The target is a bacterial DUF2442 domain-containing protein.

Target sequence: MYKIVKVEALDGYRLRVIFDDGVAGIVDLSERLFGPVFEPLKDPAYFRQVGIDEFGAVCWPNGADLAPDALHTRLRNQTTAAA

Starting nanobody, numbered sequentially along its chain: QVQLVETGGGLVQPGGSLRLSCTASGFTVGDAIMNWVRQAPGKGLEWLSGIGGSSGTTYYADSVKGRFTISRDNAKNTLYLQMNSLQPDDTAVYFCAKRKPFNPSIRDPLEALEYWGQGTQVTVSS

Folding the sequences together gives this model.
Amino acid sequence: MYKIVKVEALDGYRLRVIFDDGVAGIVDLSERLFGPVFEPLKDPAYFRQVGIDEFGAVCWPNGADLAPDALHTRLRNQTTAAA
Amino acid sequence: QVQLVETGGGLVQPGGSLRLSCTASGFTVGDAIMNWVRQAPGKGLEWLSGIGGSSGTTYYADSVKGRFTISRDNAKNTLYLQMNSLQPDDTAVYFCAKRKPFNPSIRDPLEALEYWGQGTQVTVSS
Repeated sequence: MYKIVKVEALDGYRLRVIFDDGVAGIVDLSERLFGPVFEPLKDPAYFRQVGIDEFGAVCWPNGADLAPDALHTRLRNQTTAAA
Repeated sequence: QVQLVETGGGLVQPGGSLRLSCTASGFTVGDAIMNWVRQAPGKGLEWLSGIGGSSGTTYYADSVKGRFTISRDNAKNTLYLQMNSLQPDDTAVYFCAKRKPFNPSIRDPLEALEYWGQGTQVTVSS
């Protein structure tokens, strides 16, 4: 399982992340903030409370989290997509 | 009112298996980050396994990885720990615990736990 070693909230509901294997990039979450757990993240002040939990996963205080392996795949796919 | 009750402990021979259950009330197990912890005789608390909130991602301490499996049944509001290949040094009281809301100032998995069950005894002895 991949672990996140650094996370930073950016404007526009984006995260800069770095994994323990060196994979890094920016993830845009703006179209994924729906449902009871993720909708509160639309508040920019709450979104900035993102951190790395004790397991190396991206997490917010209400229990919203991102599966590390899915996020890693997302970043790899973003590097193969042309604008 | 949050309450956690562990069951399923007992006496087993080395190499045996047990399945622990933790029934929750006062909250929905599927919405919480849930953990298993044990305390061997004369030793401190050892975090064993966790299951993430919304993602359901599972996590294991190296000491139990491959032998123990955490799971949950949201319809029964119950957390499980399947323990295989048990050895005498797995003898302990096993607790389920609910994690506090995420706080970036808390980095120790044990410090992150706020509600604990009463524990269930597991004894592995020939």

All complexes described here are computer models, and the binding outcomes are predicted from them, not measured.

Next to the starting design, a variant carrying Gly53His, Ser54His and Tyr59Met in CDR2 is predicted to bind the target less well. Neither nanobody can be placed reliably on the target, so contacts cannot explain the difference. The starting design remains the baseline.

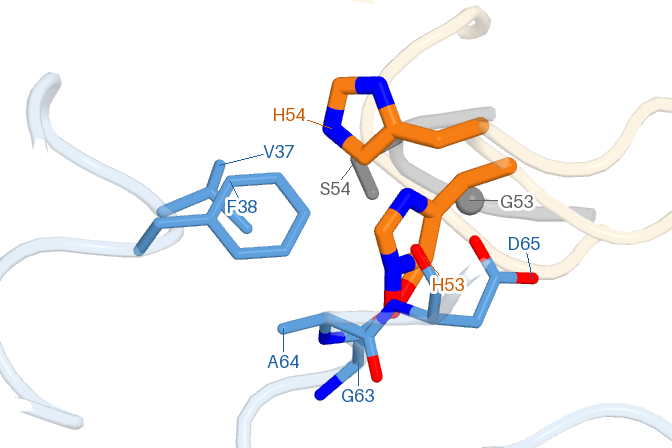
Gly53His and Ser54His near target Val37, Phe38 and Asp65, with old side chains in gray, new ones in orange and target residues in blue. These views use one predicted model apiece and draw its polar contacts as dashes; the text counts only contacts that most of the models share.

Combining Gly50Ile and Ser54Arg in CDR2 with Phe102Trp in CDR3 is expected to weaken the complex. All three side chains grow, but the binding geometry stays uncertain and no single substitution can be blamed.

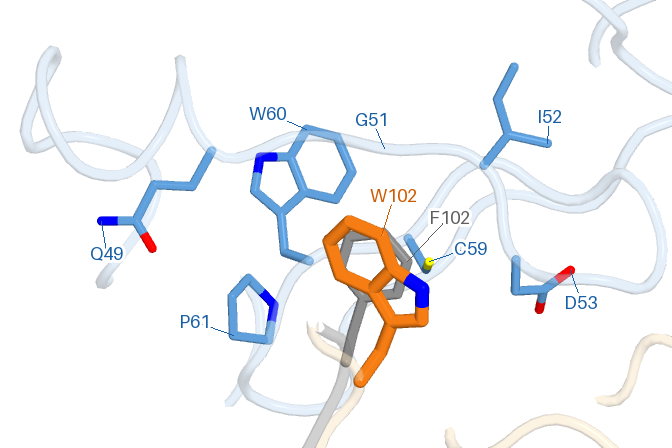
Phe102Trp beside target Gly51, Ile52, Cys59 and Pro61.

For Gly52Tyr, Gly53Arg and Phe102Thr, the prediction is a loss in affinity. Two flexible CDR2 glycines acquire large side chains while CDR3 gives up an aromatic ring, again without a dependable model of the interface.

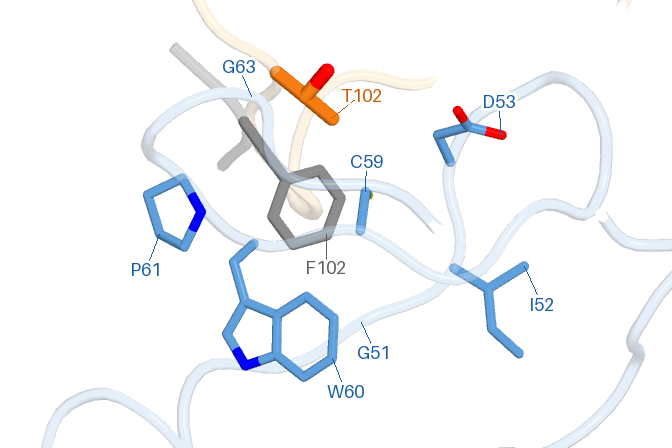
Phe102Thr beside target Ile52, Cys59 and Pro61.

Incorporating Asn35Asp in CDR1 with Gly52Ala and Gly53Thr in CDR2 reduces the computed affinity. The variant adds a negative charge and modest bulk, but its contacts remain unresolved. The baseline is still the starting design.

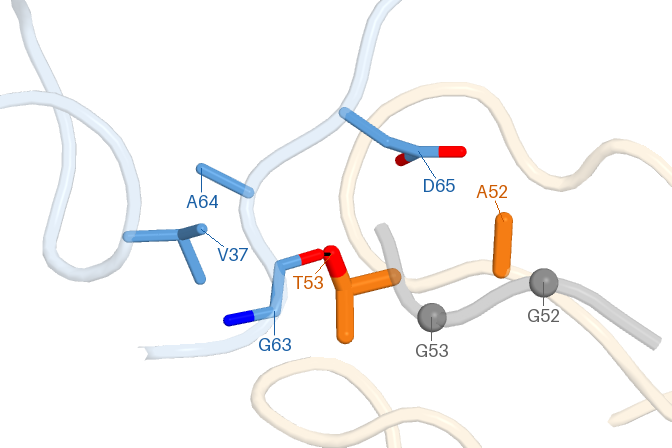
Gly52Ala and Gly53Thr near target Val37, Gly63 and Asp65.

Versus the baseline, the Thr57Gln variant is predicted to be the stronger binder. The nanobody now takes a well-defined position, in which Gln57 of CDR2 lies against target Ala67 and Pro68 and hydrogen-bonds to both the backbone and side chain of target Asp69. Glutamine's longer reach may bring its amide to partners unavailable to threonine. This variant becomes the baseline.

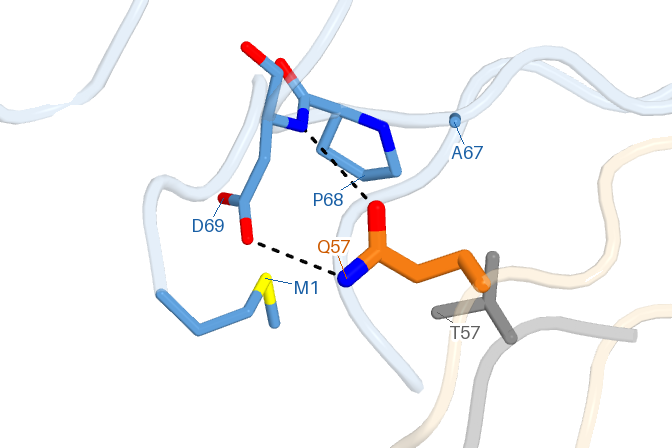
Thr57Gln with target Met1, Ala67, Pro68 and Asp69.

Introducing Phe102Trp alone increases the modeled affinity. In CDR3, Phe102 rests on target Gly51, Ile52, Asp53, Cys59 and Pro61, and tryptophan keeps these contacts while reaching target Val50. The broader indole ring plausibly covers this patch better. The gain comes even though binder Ser54 leaves target Phe38 and binder Arg107 loses hydrogen bonds to the backbone of target Ile52 and Asp53. Trp102 is carried forward, and its earlier appearance in a losing combination shows that a useful substitution can be hidden by its context.

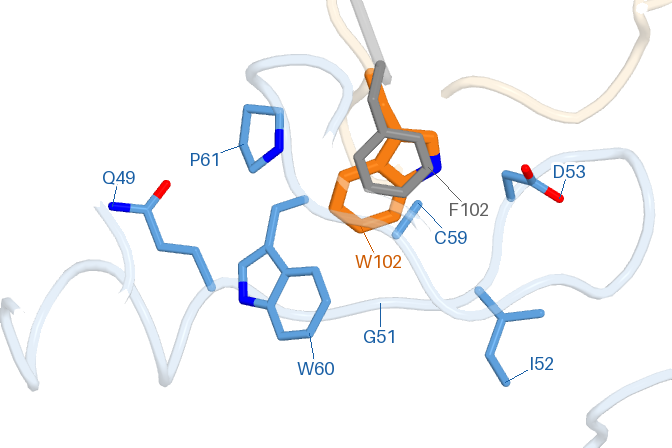
Phe102Trp against target Gly51, Ile52, Asp53, Cys59 and Pro61.

With Asp31Thr, Gly53Ala and Glu111Lys, the nanobody is predicted to bind better than the baseline. Ala53 adds a contact with target Gly63 and preserves its backbone hydrogen bond to target Asp65. In CDR1, Thr31 only grazes target Val37, against which aspartate rested, while binder Ile33 gains contact with target Phe55. Binder Ser54 also gains a hydrogen bond to the backbone of target Gly63. Position 111 in CDR3 makes no lasting contact with either charge. All three substitutions are kept, though their contributions cannot be separated.

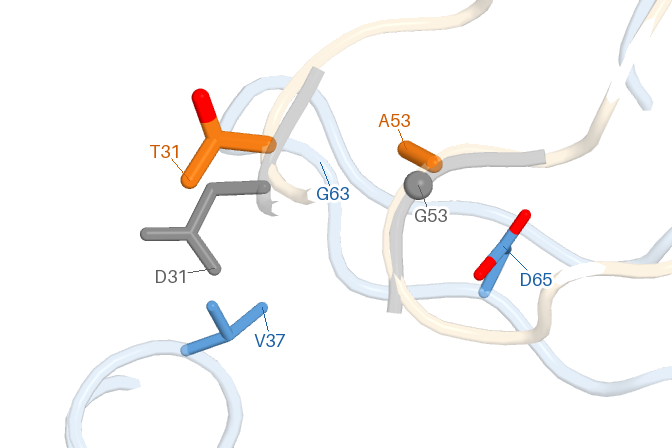
Gly53Ala and Asp31Thr with target Val37, Gly63 and Asp65.

Together, Ile33Val, Ser55Asp and Tyr59Phe are expected to weaken the complex greatly, and the variant has no reliable binding geometry. In the baseline, binder Ile33 touches target Phe55, binder Tyr59 touches target Met1 and Phe55, and binder Ser55 hydrogen-bonds to target Asp65. An aspartate at position 55 would put two negative charges side by side, a plausible but unisolated cause. The variant is discarded.

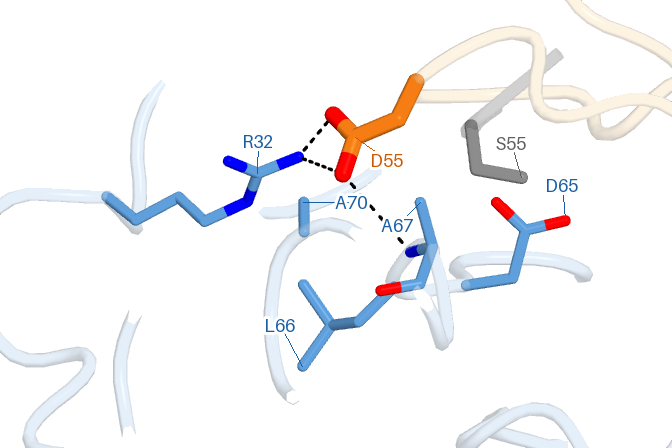
Ser55Asp near target Asp65, Leu66 and Ala67.

The prediction for Ala53Leu, Ser54Arg and Asp108Glu is a large loss in affinity. Leu53 reaches target Val37 and Arg54 reaches target Phe38, but serine's network of hydrogen bonds with target Gly63 and Asp65 shrinks to a backbone bond to Asp65. Binder Ile33 also leaves target Phe55, while position 108 merely brushes target Glu54 before and after. The added packing apparently cannot replace a close polar fit, and the baseline stands.

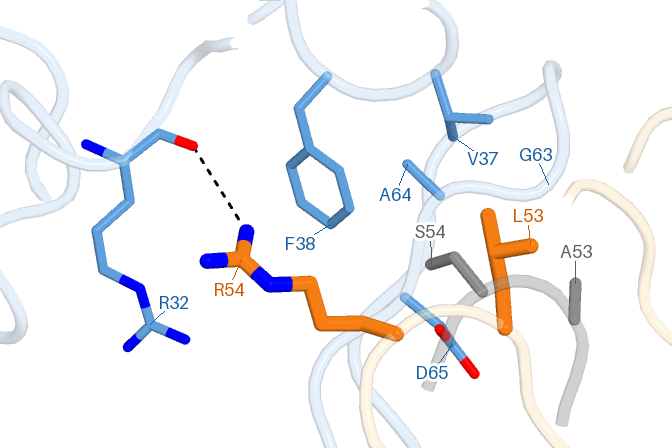
Ala53Leu and Ser54Arg with target Val37, Phe38, Gly63 and Asp65.

Incorporating Ile33Asn, Gly52Ser and Ser54Gly boosts the computed affinity substantially. Ser52 supplies a hydrogen bond to target Asp65, which glycine hardly touched. Gly54 gives up serine's bonds to that aspartate but retains the backbone-to-backbone bond with target Gly63. Asn33 loses isoleucine's contact with target Phe55 and only skims target Gly63. Elsewhere, binder Thr31 settles against target Val37 and binder Trp102 gains a backbone bond with target Pro61, although binder Ala53 and Ser55 lose some contacts. Moving the hydroxyl from position 54 to 52 may seat CDR2 more comfortably. All three substitutions enter the baseline.

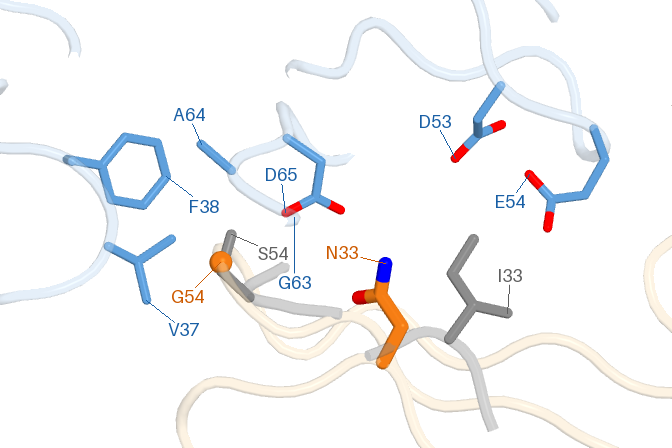
Ser54Gly and Ile33Asn with target Val37, Glu54, Gly63 and Asp65.

Versus this baseline, the variant with Gly54Ser, Gln57Ser and Trp102Phe is predicted to be much the weaker binder. Ser54 bonds to target Asp65 in place of Gly63. Ser57 loses glutamine's packing against target Met1 and Pro68 and scarcely reaches target Ala67. Phe102 touches the same residues as tryptophan but lacks the backbone bond with target Pro61. Any of these losses could contribute, and none of the substitutions is kept.

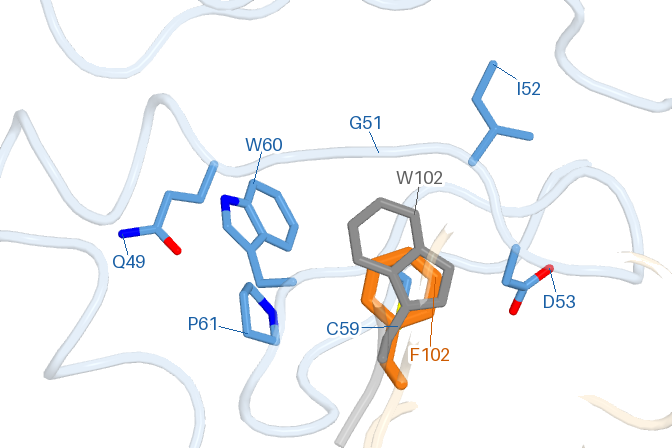
Trp102Phe against target Ile52, Cys59, Trp60 and Pro61.

Introducing Asn33Ile by itself decreases the modeled affinity. Isoleucine sits against target Gly63 more closely than asparagine does, so the contacts do not explain the loss. The reversal does show that Asn33 is preferred in this setting, and it stays.

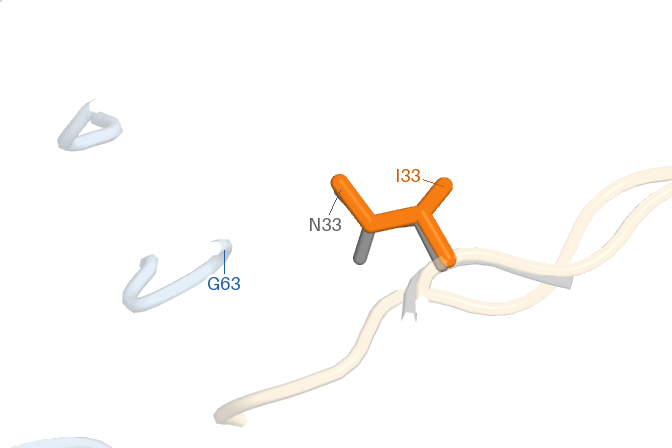
Asn33Ile beside target Gly63.

Next to the baseline, a variant with Gly54Arg, Ser55Leu and Asp108Ser is predicted to bind far less well. Arg54 touches target Gly63 without glycine's backbone bond, and Leu55 exchanges hydrogen bonds to target Asp65 for contact with target Val37 and Phe38. Position 108 remains peripheral. The whole nanobody shifts, bringing its Asn33 to target Glu54 and Phe55 but drawing its Thr31, Ala53 and Gln57 away from target Val37, Gly63 and Pro68, respectively. This suggests that the CDR2 hydrogen bonds help hold the binder in register. The baseline is unchanged.

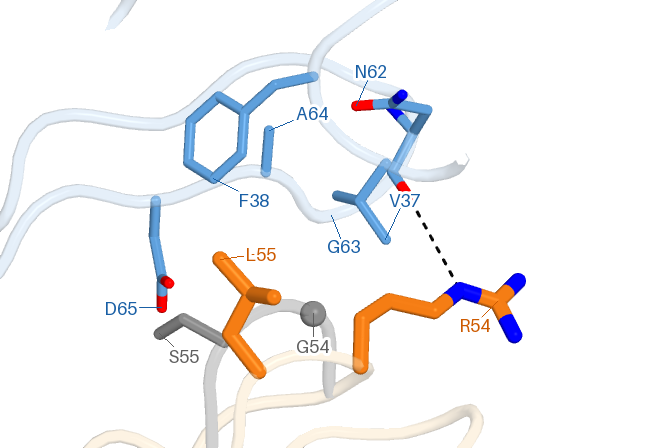
Gly54Arg and Ser55Leu near target Val37, Phe38, Gly63 and Asp65, with the old binder laid onto the new pose.

Tyr59Phe alone is expected to weaken the complex markedly. The ring still meets target Phe55, but contact with target Met1 disappears. Only a hydroxyl has been removed, so that group appears important, although no hydrogen bond to the target accounts for the size of the effect. Tyr59 is retained.

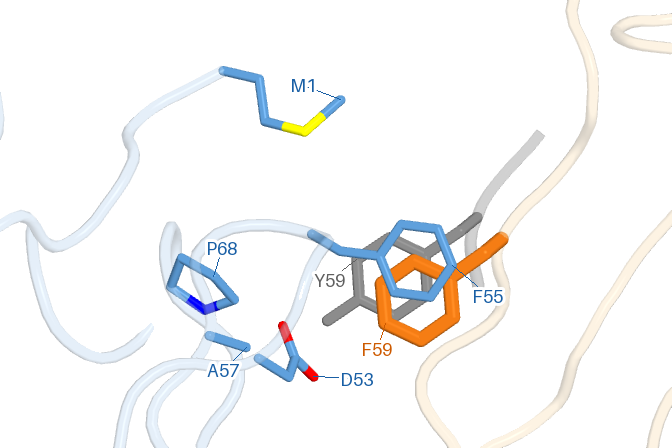
Tyr59Phe with target Met1, Phe55 and Pro68.

For Trp102Tyr, the prediction is a large drop in affinity. Tyrosine keeps most of the packing and adds a hydrogen bond to the backbone of target Ile52, and binder Arg107 regains its bonds to the target backbone. However, position 102 loses target Trp60, and binder Ile106 loses target Glu54. Broad aromatic coverage seems to matter more here than extra hydrogen bonds, so Trp102 remains.

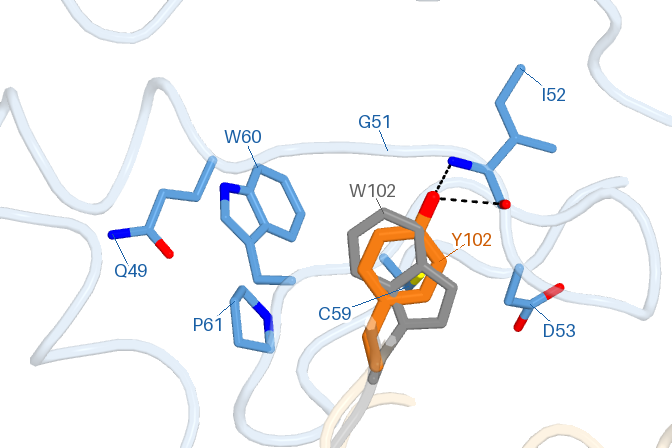
Trp102Tyr against target Ile52, Asp53, Trp60 and Pro61.

Incorporating Gln57Ile, Tyr59Ile and Arg99Tyr sharply reduces the computed affinity, and the nanobody can no longer be placed with confidence. The variant replaces the CDR2 side chains that meet target Met1, Phe55 and Pro68, and removes the CDR3 charge that forms a salt bridge with target Glu54. Their separate costs are unknown, and the variant is set aside.

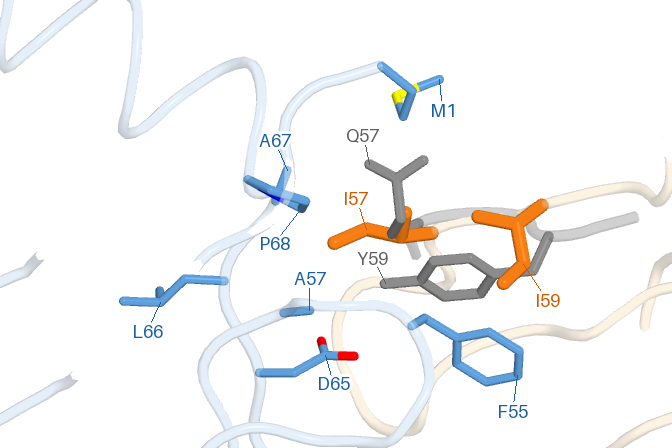
Gln57Ile and Tyr59Ile near target Met1, Phe55 and Pro68.

The best design overall carries Asp31Thr, Ile33Asn, Gly52Ser, Gly53Ala, Ser54Gly, Thr57Gln, Phe102Trp and Glu111Lys. It has a confidently modeled interface and is predicted to bind far better than the starting nanobody.

Final sequence: QVQLVETGGGLVQPGGSLRLSCTASGFTVGTANMNWVRQAPGKGLEWLSGISAGSGQTYYADSVKGRFTISRDNAKNTLYLQMNSLQPDDTAVYFCAKRKPWNPSIRDPLKALEYWGQGTQVTVSS

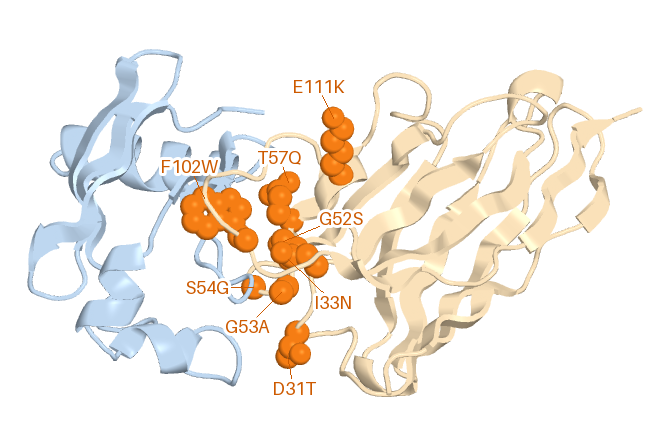
The final complex, with the target in pale blue, the binder in pale orange and side chains that differ from the start as orange spheres.

Against this target, the predictions favor a binder with a broad aromatic side chain at position 102, where tryptophan outperforms phenylalanine and tyrosine on target residues 51–53 and 59–61. Single substitutions also support a long polar glutamine at 57, tyrosine over phenylalanine at 59, and asparagine over isoleucine at 33. Combined substitutions point to a compact Ser52–Ala53–Gly54–Ser55 loop, which offers hydroxyls to target Asp65 and its backbone to target Gly63. In the final model, binder Arg99 supplies a positive charge for target Glu54, binder Trp47, Ile106 and Pro109 pack around target Glu54 and Phe55, and binder Thr31 meets target Pro36 and Val37, though none of these is tested alone.

The predictions disfavor smaller rings at binder position 102 and loss of the Tyr59 hydroxyl. On the evidence of combinations, they also argue against bulky residues at 53 and 54, an acidic or hydrophobic residue at 55, and removal of the charge at 99.